A methionine on a strand of the target, just past a short glycine-alanine-leucine loop, is where two helices of the starting binder meet. The target is a bacterial excinuclease ATPase subunit, possibly a single domain of it, and the binder is a 90-residue miniprotein. Every structure and binding effect here is computed rather than measured, so any of them may be mistaken.

Target sequence: MKKLLVLAGVCALALNLSARDDVHHFSIEEALSSPKAKGVLDPNIKLSFGSGTKGGIIKSGLTANKKTNAFNKSDKEACEWAFLSAVKTFQERAVKEGGTRVVNLTGYYKKQPFDSKTQFQCGAGALMAGVTLKGDIAK

Starting binder: DNFGEEQEEMLEDIMQMLMAAVEEAGVPPEAMLQLFEMVLRQFLREVRDMQDEDDDDEDEDEVSMEKVEALRRRMRRKFARKLAKYEASQ

Modelled complex:
């Protein structure tokens, strides 16, 4: 049994090594309400996705480009981890800047704007998934 | 953040799987080293592809390709040493 499981894993790895960048769009609400988000996110720092917030901004134009392990994960699972990592980075920055909100969060994967209130954009390969967010810190 | 740490853990997990193929299933060590080199090359391609080509001064998580190459070289050396140690014990 050990030999067969090990050989199967090696074969799956070899078969799935490919150059790909599958760009996905996943639900923000689903990711933020997931069990994994509970252990990652700071409930004291409010989040606002999509452009249009003008008041209270204390630091603007920040980016977070996060990559996560996609090996032995679905693209959706890997992408949600990368997204939550990027959001966490912004929340940590908000605390450092003395802010209480992160606003104007939009996608910026490979410097291509993606302005949505409901979806985030993620690129997935064989070994990694990546999410880039752009946003502002506010009070 | 933990980019290099998470990726190193992933590469170590893959390395352990390939070691098990040698130790438990008798797969030739040279074949597993070649496969690991393919993994490392794919890793570099994916990092480069997902990296912003132009540096942005506000990016807190921008990854130096120099550091990524250092990780690749370190992981390859680590696996080669493990394989050599295993072969010496046979």
């Amino acid at each position: 049994m050990k030999k067969l499981l090990v050989l199967a894993g090696v074969c799956a790895l070899a078969l799935n090594l490919s150059a790909r960048d599958d760009v996905h769009h996943f639900s923000i609400e689903e990711a933020l309400s997931s069990p994994k988000a509970k252990g990652v996110l700071d409930p004291n720092i409010k989040l606002s996705f999509g452009s249009g917030t003008k008041g209270g901004i204390i630091k603007s134009g920040l980016t977070a480009n996060k990559k996560t392990n996609a090996f032995n994960k679905s693209d959706k699972e890997a992408c949600e981890w990368a997204f939550l990592s990027a959001v966490k980075t912004f929340q940590e920055r908000a605390v450092k800047e003395g802010g209480t909100r992160v606003v104007n969060l939009t996608g910026y994967y490979k410097k291509q704007p993606f302005d949505s209130k409901t979806q985030f954009q993620c690129g997935a390969g064989a070994l990694m998934a990546g999410v880039t967010l752009k946003g502002d810190i506010a009070k | 953040d933990n980019f290099g740490e998470e990726q190193e853990e992933m590469l170590e997990d893959i390395m352990q799987m390939l070691m098990a193929a040698v130790e438990e299933a008798g797969v030739p060590p040279e074949a597993m080293l070649q496969l690991f080199e393919m993994v490392l090359r794919q890793f570099l391609r994916e990092v480069r592809d997902m990296q912003d080509e132009d540096d942005d001064d506000e990016d807190e998580d921008e990854v130096s390709m120099e550091k990524v190459e250092a990780l690749r070289r370190r992981m390859r050396r680590k696996f080669a040493r493990k394989l050599a140690k295993y072969e010496a014990s046979q």

That methionine is Met128. The binder's helices also lie against a hydrophobic target helix running through Val10 and Leu13, while an acidic binder loop reaches toward the target's Lys66 and Lys111. Each trial mutates the parent, meaning the best binder so far.

## Trial 1: Glu46, Met50, Glu58

Mutating glutamate 46 to valine, methionine 50 to tryptophan and glutamate 58 to glutamine is predicted to impair binding severely. Glu46 hydrogen bonds to the target backbone at Ala126, Leu127 and Met128, which valine's side chain cannot do. Trp50 keeps the target's Lys67 but loses Met128 and Ala129, while Gln58 gains a bond to the backbone of target Thr63. I suspect the lost glutamate most, though the mutations are not separated.

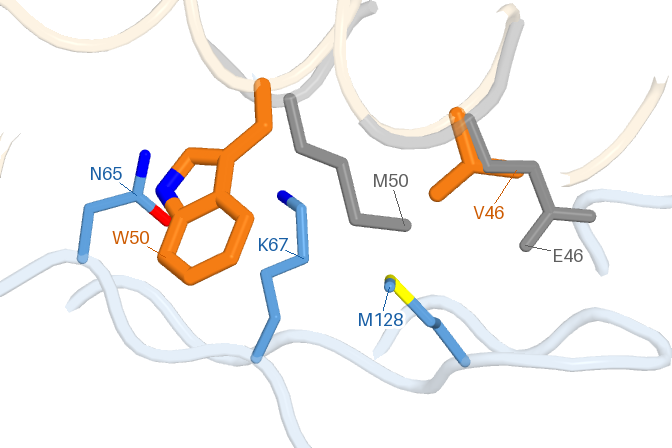
Methionine 50 to tryptophan and glutamate 46 to valine, with old side chains gray, new ones orange, and the target's Asn65, Lys67 and Met128 blue. In every panel, a dashed line is a polar contact in that particular model; a bond that most other predictions lack is treated as absent in the text.

## Trial 2: Glu6

With glutamate 6 to leucine alone, predicted affinity decreases sharply. Glu6 hydrogen bonds to the target's Thr68 and rests against Asn69, whereas leucine finds no lasting partner. The binder shifts, and its Phe3 and Gln7 leave target Met128. The polar contact probably helps hold the first helix in register.

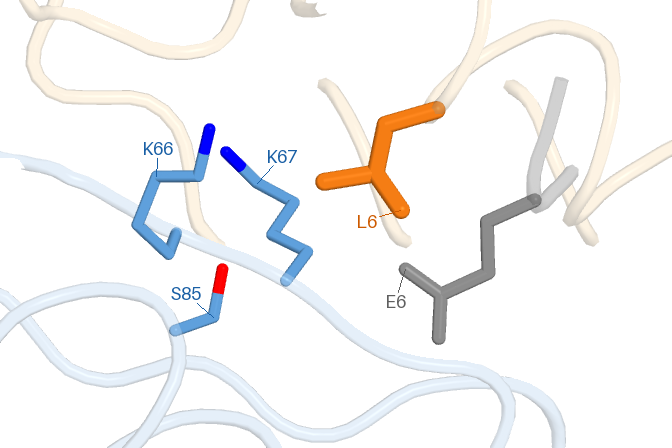
Glutamate 6 to leucine, with the target's Lys66, Lys67 and Ser85.

## Trial 3: Gln7, Ala21, Met50

Combining glutamine 7 to valine, alanine 21 to tyrosine and methionine 50 to isoleucine gives what is expected to be a weaker binder. Val7 still touches target Met128, but Ile50 loses target Ala129. Tyr21 settles onto the target's Val6 and Val10 as the binder's Met17 and Leu18 come off Val10, so the ring may simply displace existing packing.

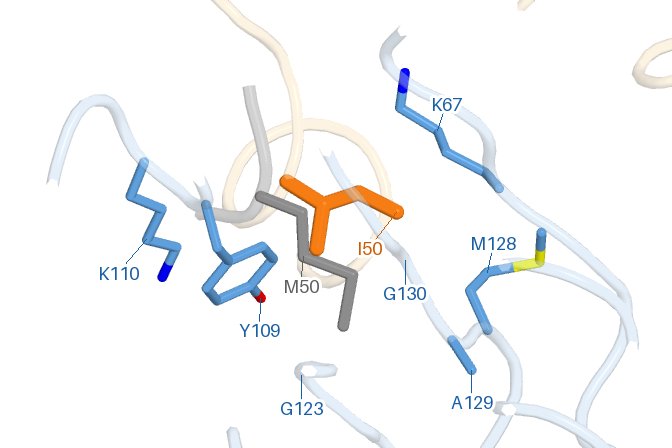
Methionine 50 to isoleucine, with target residues including Lys67, Met128 and Ala129.

## Trial 4: Gln42, Met50, Asp54

Predicted binding is reduced by glutamine 42 to tyrosine, methionine 50 to tryptophan and aspartate 54 to glutamine. Tyr42 keeps the glutamine's contacts and adds target Ala126. Trp50 and Gln54 both engage target Asn65, but the tryptophan again gives up Met128 and Ala129. A rigid indole may not fit where flexible methionine does.

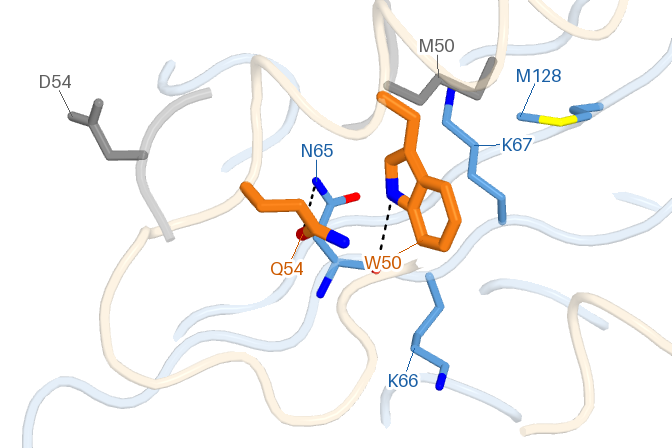
Methionine 50 to tryptophan and aspartate 54 to glutamine, with the target's Asn65, Lys66, Lys67 and Met128.

## Trial 5: Ile14, Leu35, Asp61

With isoleucine 14 to tryptophan, leucine 35 to methionine and aspartate 61 to glutamine, the design is less likely to bind, by the model. Trp14 reaches beyond the target's Phe71 to Leu13, Leu17 and Leu127, while Met35 lets go of Leu13. Salt bridges disappear between binder position 61 and target Lys66, and between binder Asp49 and target Lys110. Those losses may outweigh the added hydrophobic contact.

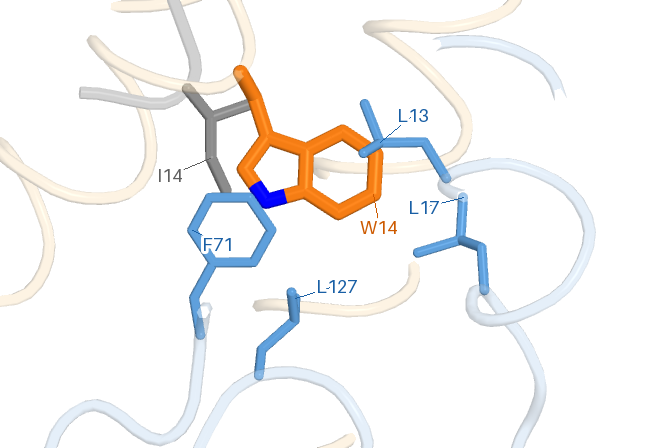
Isoleucine 14 to tryptophan, with the target's Leu13, Leu17, Phe71 and Leu127.

## Trial 6: Asp13

Aspartate 13 to serine leaves predicted binding essentially unchanged. Neither side chain makes a persistent contact with the target, so this charge appears dispensable.

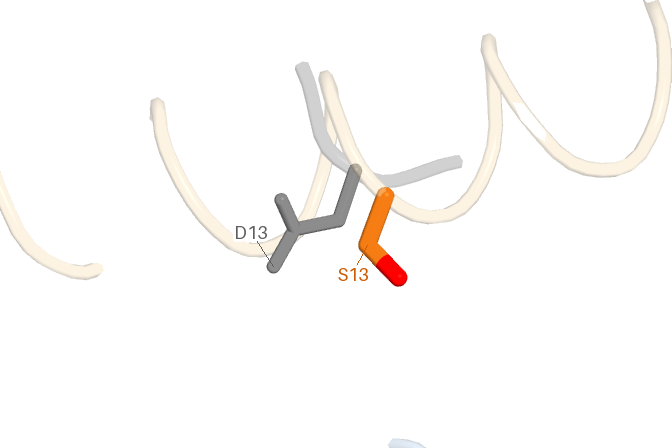
Aspartate 13 to serine, with no target residue near enough to draw.

## Trial 7: Glu6, Leu35, Asp59

Glutamate 6 to lysine, leucine 35 to valine and aspartate 59 to asparagine are together predicted to impair binding. Lys6 loses the target's Thr68 and Asn69, the shorter Val35 loses target Ala14, and position 59 had little contact to lose. The binder moves again, its Phe3 ending up against the target's Val40, Ser85 and Lys88. The resemblance to trial 2 points toward position 6.

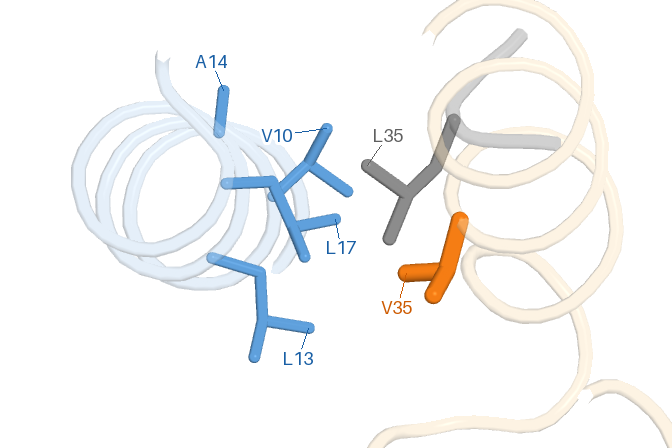
Leucine 35 to valine, with the target's Val10, Leu13, Ala14 and Leu17.

## Trial 8: Phe43

Predicted affinity increases with phenylalanine 43 to tryptophan, and this variant becomes the parent. Both rings lie against target Met128, and the binder's Glu46 now packs there too, although its Leu35 loses target Leu13. Methionine sits well against aromatic faces, and the broader indole plausibly covers it better.

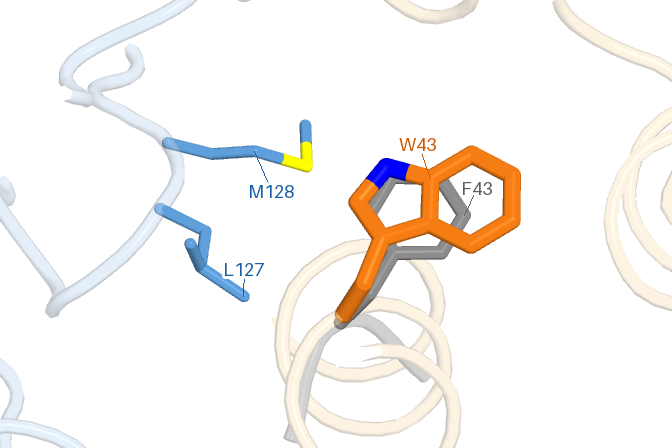
Phenylalanine 43 to tryptophan, with the target's Leu127 and Met128.

## Trial 9: Asp54

Aspartate 54 to glutamate makes no appreciable difference to predicted affinity and is not kept. The longer side chain turns a glancing contact with target Lys111 into a salt bridge. Such a pair may gain little when both charges could otherwise be solvated.

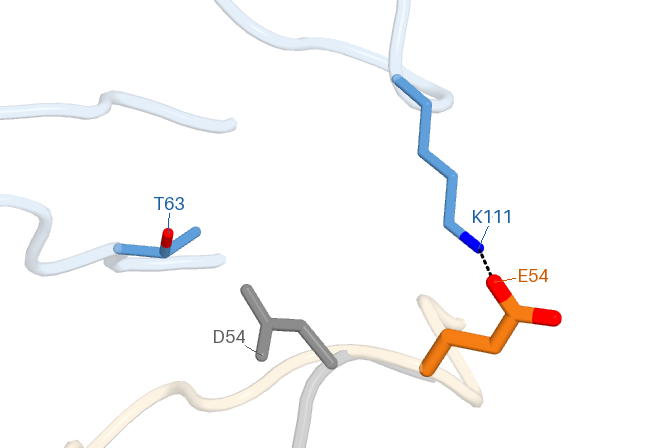
Aspartate 54 to glutamate, with the target's Thr63 and Lys111.

## Trial 10: Glu46

Shortening glutamate 46 to aspartate reduces predicted binding. The charge stays, but the hydrogen bonds to the target backbone from Ala126 to Met128 vanish. The binder's Trp43 also loses Met128, and its Met50 loses target Ala129. Reach seems to be what matters: the carboxylate needs the extra methylene to meet that backbone.

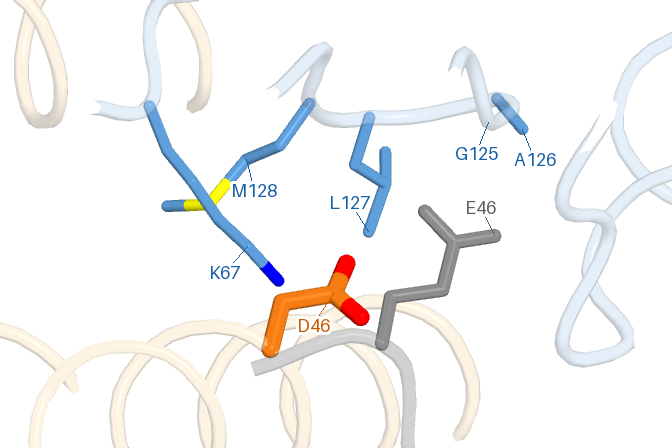
Glutamate 46 to aspartate, with the target's Lys67 and Gly125 through Met128.

## Trial 11: Gln42, Gln51, Glu58

The variant carrying glutamine 42 to arginine, glutamine 51 to aspartate and glutamate 58 to glutamine is expected to be a stronger binder, and all three carry forward. Arg42 keeps the target's Leu17 and Leu127 and adds Ala19 and Ala126, a use of its length for packing. Asp51 forms a salt bridge with target Lys67. Where Glu58 only grazes the target's Arg93, Gln58 lies against Leu62, Thr63, Thr89 and Arg93. Any of these could contribute.

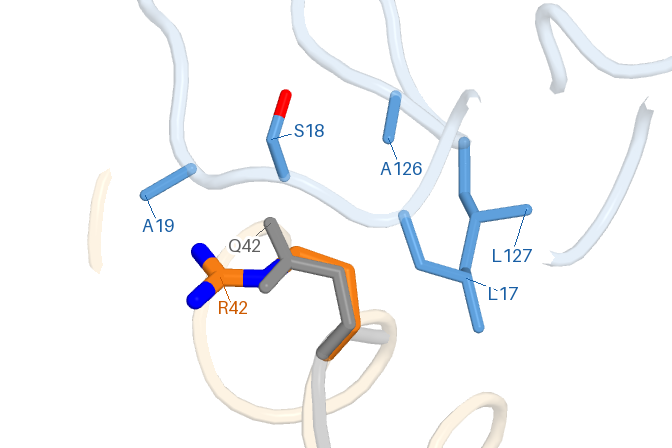
Glutamine 42 to arginine, with the target's Leu17, Ser18, Ala19, Ala126 and Leu127.

## Trial 12: Asp55

Predicted binding is about the same after aspartate 55 to glutamate, so the parent stands. A marginal contact with target Asn65 goes, and the binder's Glu62 pairs with target Lys67. Once more, an added salt bridge brings no clear benefit.

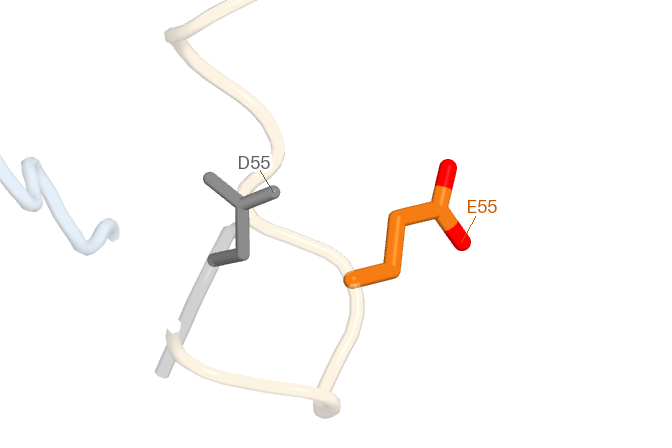
Aspartate 55 to glutamate, with no target residue within drawing range.

## Trial 13: Glu53, Asp57, Gln58

Glutamate 53 to glycine, aspartate 57 to glutamate and glutamine 58 to aspartate leave the design about as likely to bind, by the model, and the parent stays. None of the new residues holds onto the target. Gln58's packing is lost, while binder Asp56 gains a bond to the backbone of target Thr63. The loop seems able to trade one contact for another.

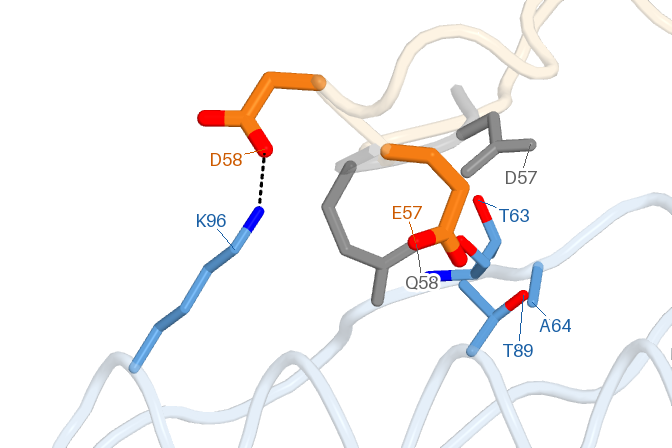
Glutamine 58 to aspartate and aspartate 57 to glutamate, with the target's Thr63, Ala64, Thr89 and Lys96.

## Trial 14: Val47, Glu53, Asp54

Valine 47 to isoleucine, glutamate 53 to glycine and aspartate 54 to glutamate are predicted to improve binding, and the set enters the parent. Ile47 offers target Met128 a slightly larger hydrophobic group. Position 54, previously a light contact, now makes main-chain hydrogen bonds to the target's Thr63 and Asn65, lies against Tyr108 and pairs with Lys111. Binder Asp52 gains target Lys110, though Asp51 loses its salt bridge.

Gly53 and Glu54 each appeared earlier without a gain. Glycine's flexibility may let the loop settle when both are present, or Ile47 may supply the improvement.

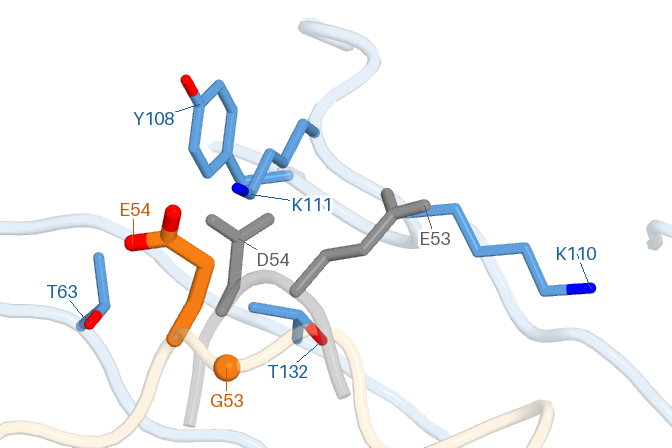
Aspartate 54 to glutamate and glutamate 53 to glycine, with the target's Thr63, Tyr108, Lys110, Lys111 and Thr132.

## Trial 15: Met10, Met50, Asp52

After methionine 10 to glutamate, methionine 50 to tryptophan and aspartate 52 to asparagine, the design is far less likely to bind, by the model. It cannot be placed reliably on the target, so there are no new contacts to interpret. In the parent, Met10 lies on the target's Asn69 and Phe71, Met50 fits among Lys67, Ala124, Met128 and Ala129, and Asp52 bonds to Lys110 and Thr132. Burying a charge at position 10 and crowding position 50 are both plausible causes.

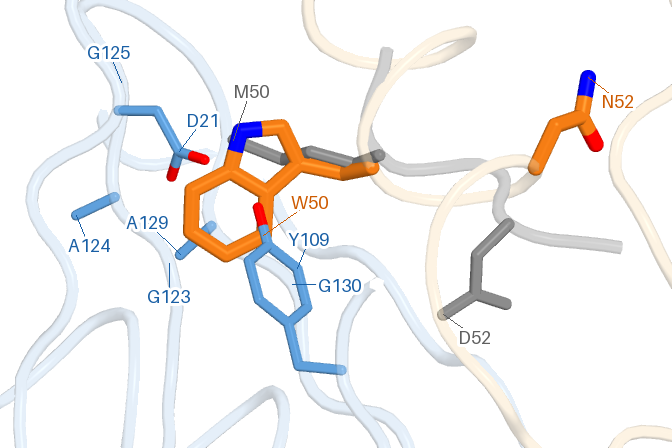
Methionine 50 to tryptophan and aspartate 52 to asparagine, overlaid on the parent's pose, with target residues including Tyr109, Ala124 and Ala129.

## Trial 16: Glu24, Trp43, Asp52

Predicted affinity decreases with glutamate 24 to aspartate, tryptophan 43 to leucine and aspartate 52 to glutamine. Asp24 keeps the salt bridge to target Lys2, Leu43 still touches target Met128 and adds Leu127, and Gln52 gains partners, so these contacts hardly explain the result. The cost may lie in removing the aromatic face, or in binder Glu54 losing its main-chain bond to target Thr63.

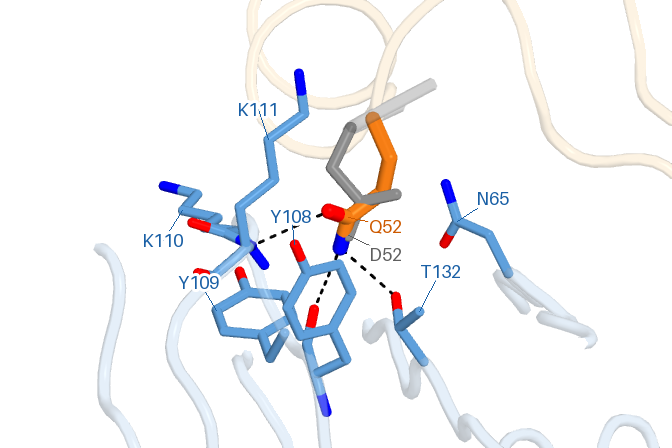
Aspartate 52 to glutamine, with target residues including Asn65, Tyr108, Lys110 and Thr132.

## Trial 17: Met17, Glu46, Glu54

A much weaker binder is expected from methionine 17 to glutamine, glutamate 46 to serine and glutamate 54 to glutamine. Gln17 gives up packing on the target's Gly9 and Leu13. Ser46 only brushes target Met128 and makes none of glutamate's backbone bonds. Gln54 finds new hydrogen bonds but loses the salt bridge to target Lys111. All three regions change, though trial 10 suggests that position 46 accounts for part of the drop.

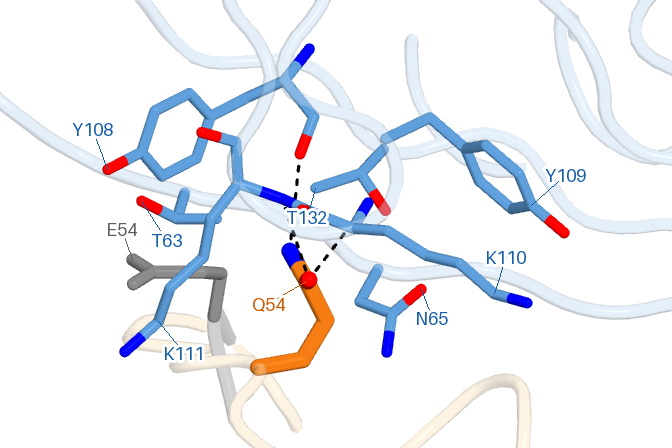
Glutamate 54 to glutamine, with target residues including Thr63, Asn65, Lys110 and Lys111.

## The resulting design

The best design is the one from trial 14: DNFGEEQEEMLEDIMQMLMAAVEEAGVPPEAMLQLFEMVLRRWLREIRDMDDGEDDDQDEDEVSMEKVEALRRRMRRKFARKLAKYEASQ

It carries Arg42, Trp43, Ile47, Asp51, Gly53, Glu54 and Gln58, and its predicted binding is greatly improved over the start, with a confidently modelled interface.

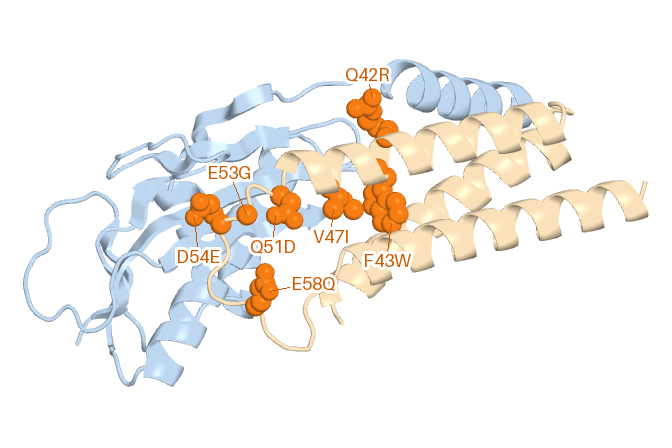
The final complex, with the target pale blue, the binder pale orange and side chains that differ from the start as orange spheres.

## What the predictions favor

The predictions favor a binder that surrounds target Met128 with hydrophobic side chains and hydrogen bonds to the backbone beside it. Single mutations give the firmest evidence: glutamate at binder position 46 to reach that backbone, tryptophan at 43 against the methionine, and glutamate at 6 for the target's Thr68 and Asn69.

Combined mutations more tentatively support arginine at 42, isoleucine at 47, and methionines at 10, 17 and 50. They also favor a flexible, acidic binder loop, with Gly53 beside a Glu54 that meets the target's Thr63, Asn65 and Lys111.

The changes to avoid are shortening Glu46, putting a hydrophobic or positive residue at 6, and probably placing a bulky or branched one at 50. Extra packing or another peripheral salt bridge does not by itself ensure higher predicted affinity, especially when existing contacts are lost in exchange.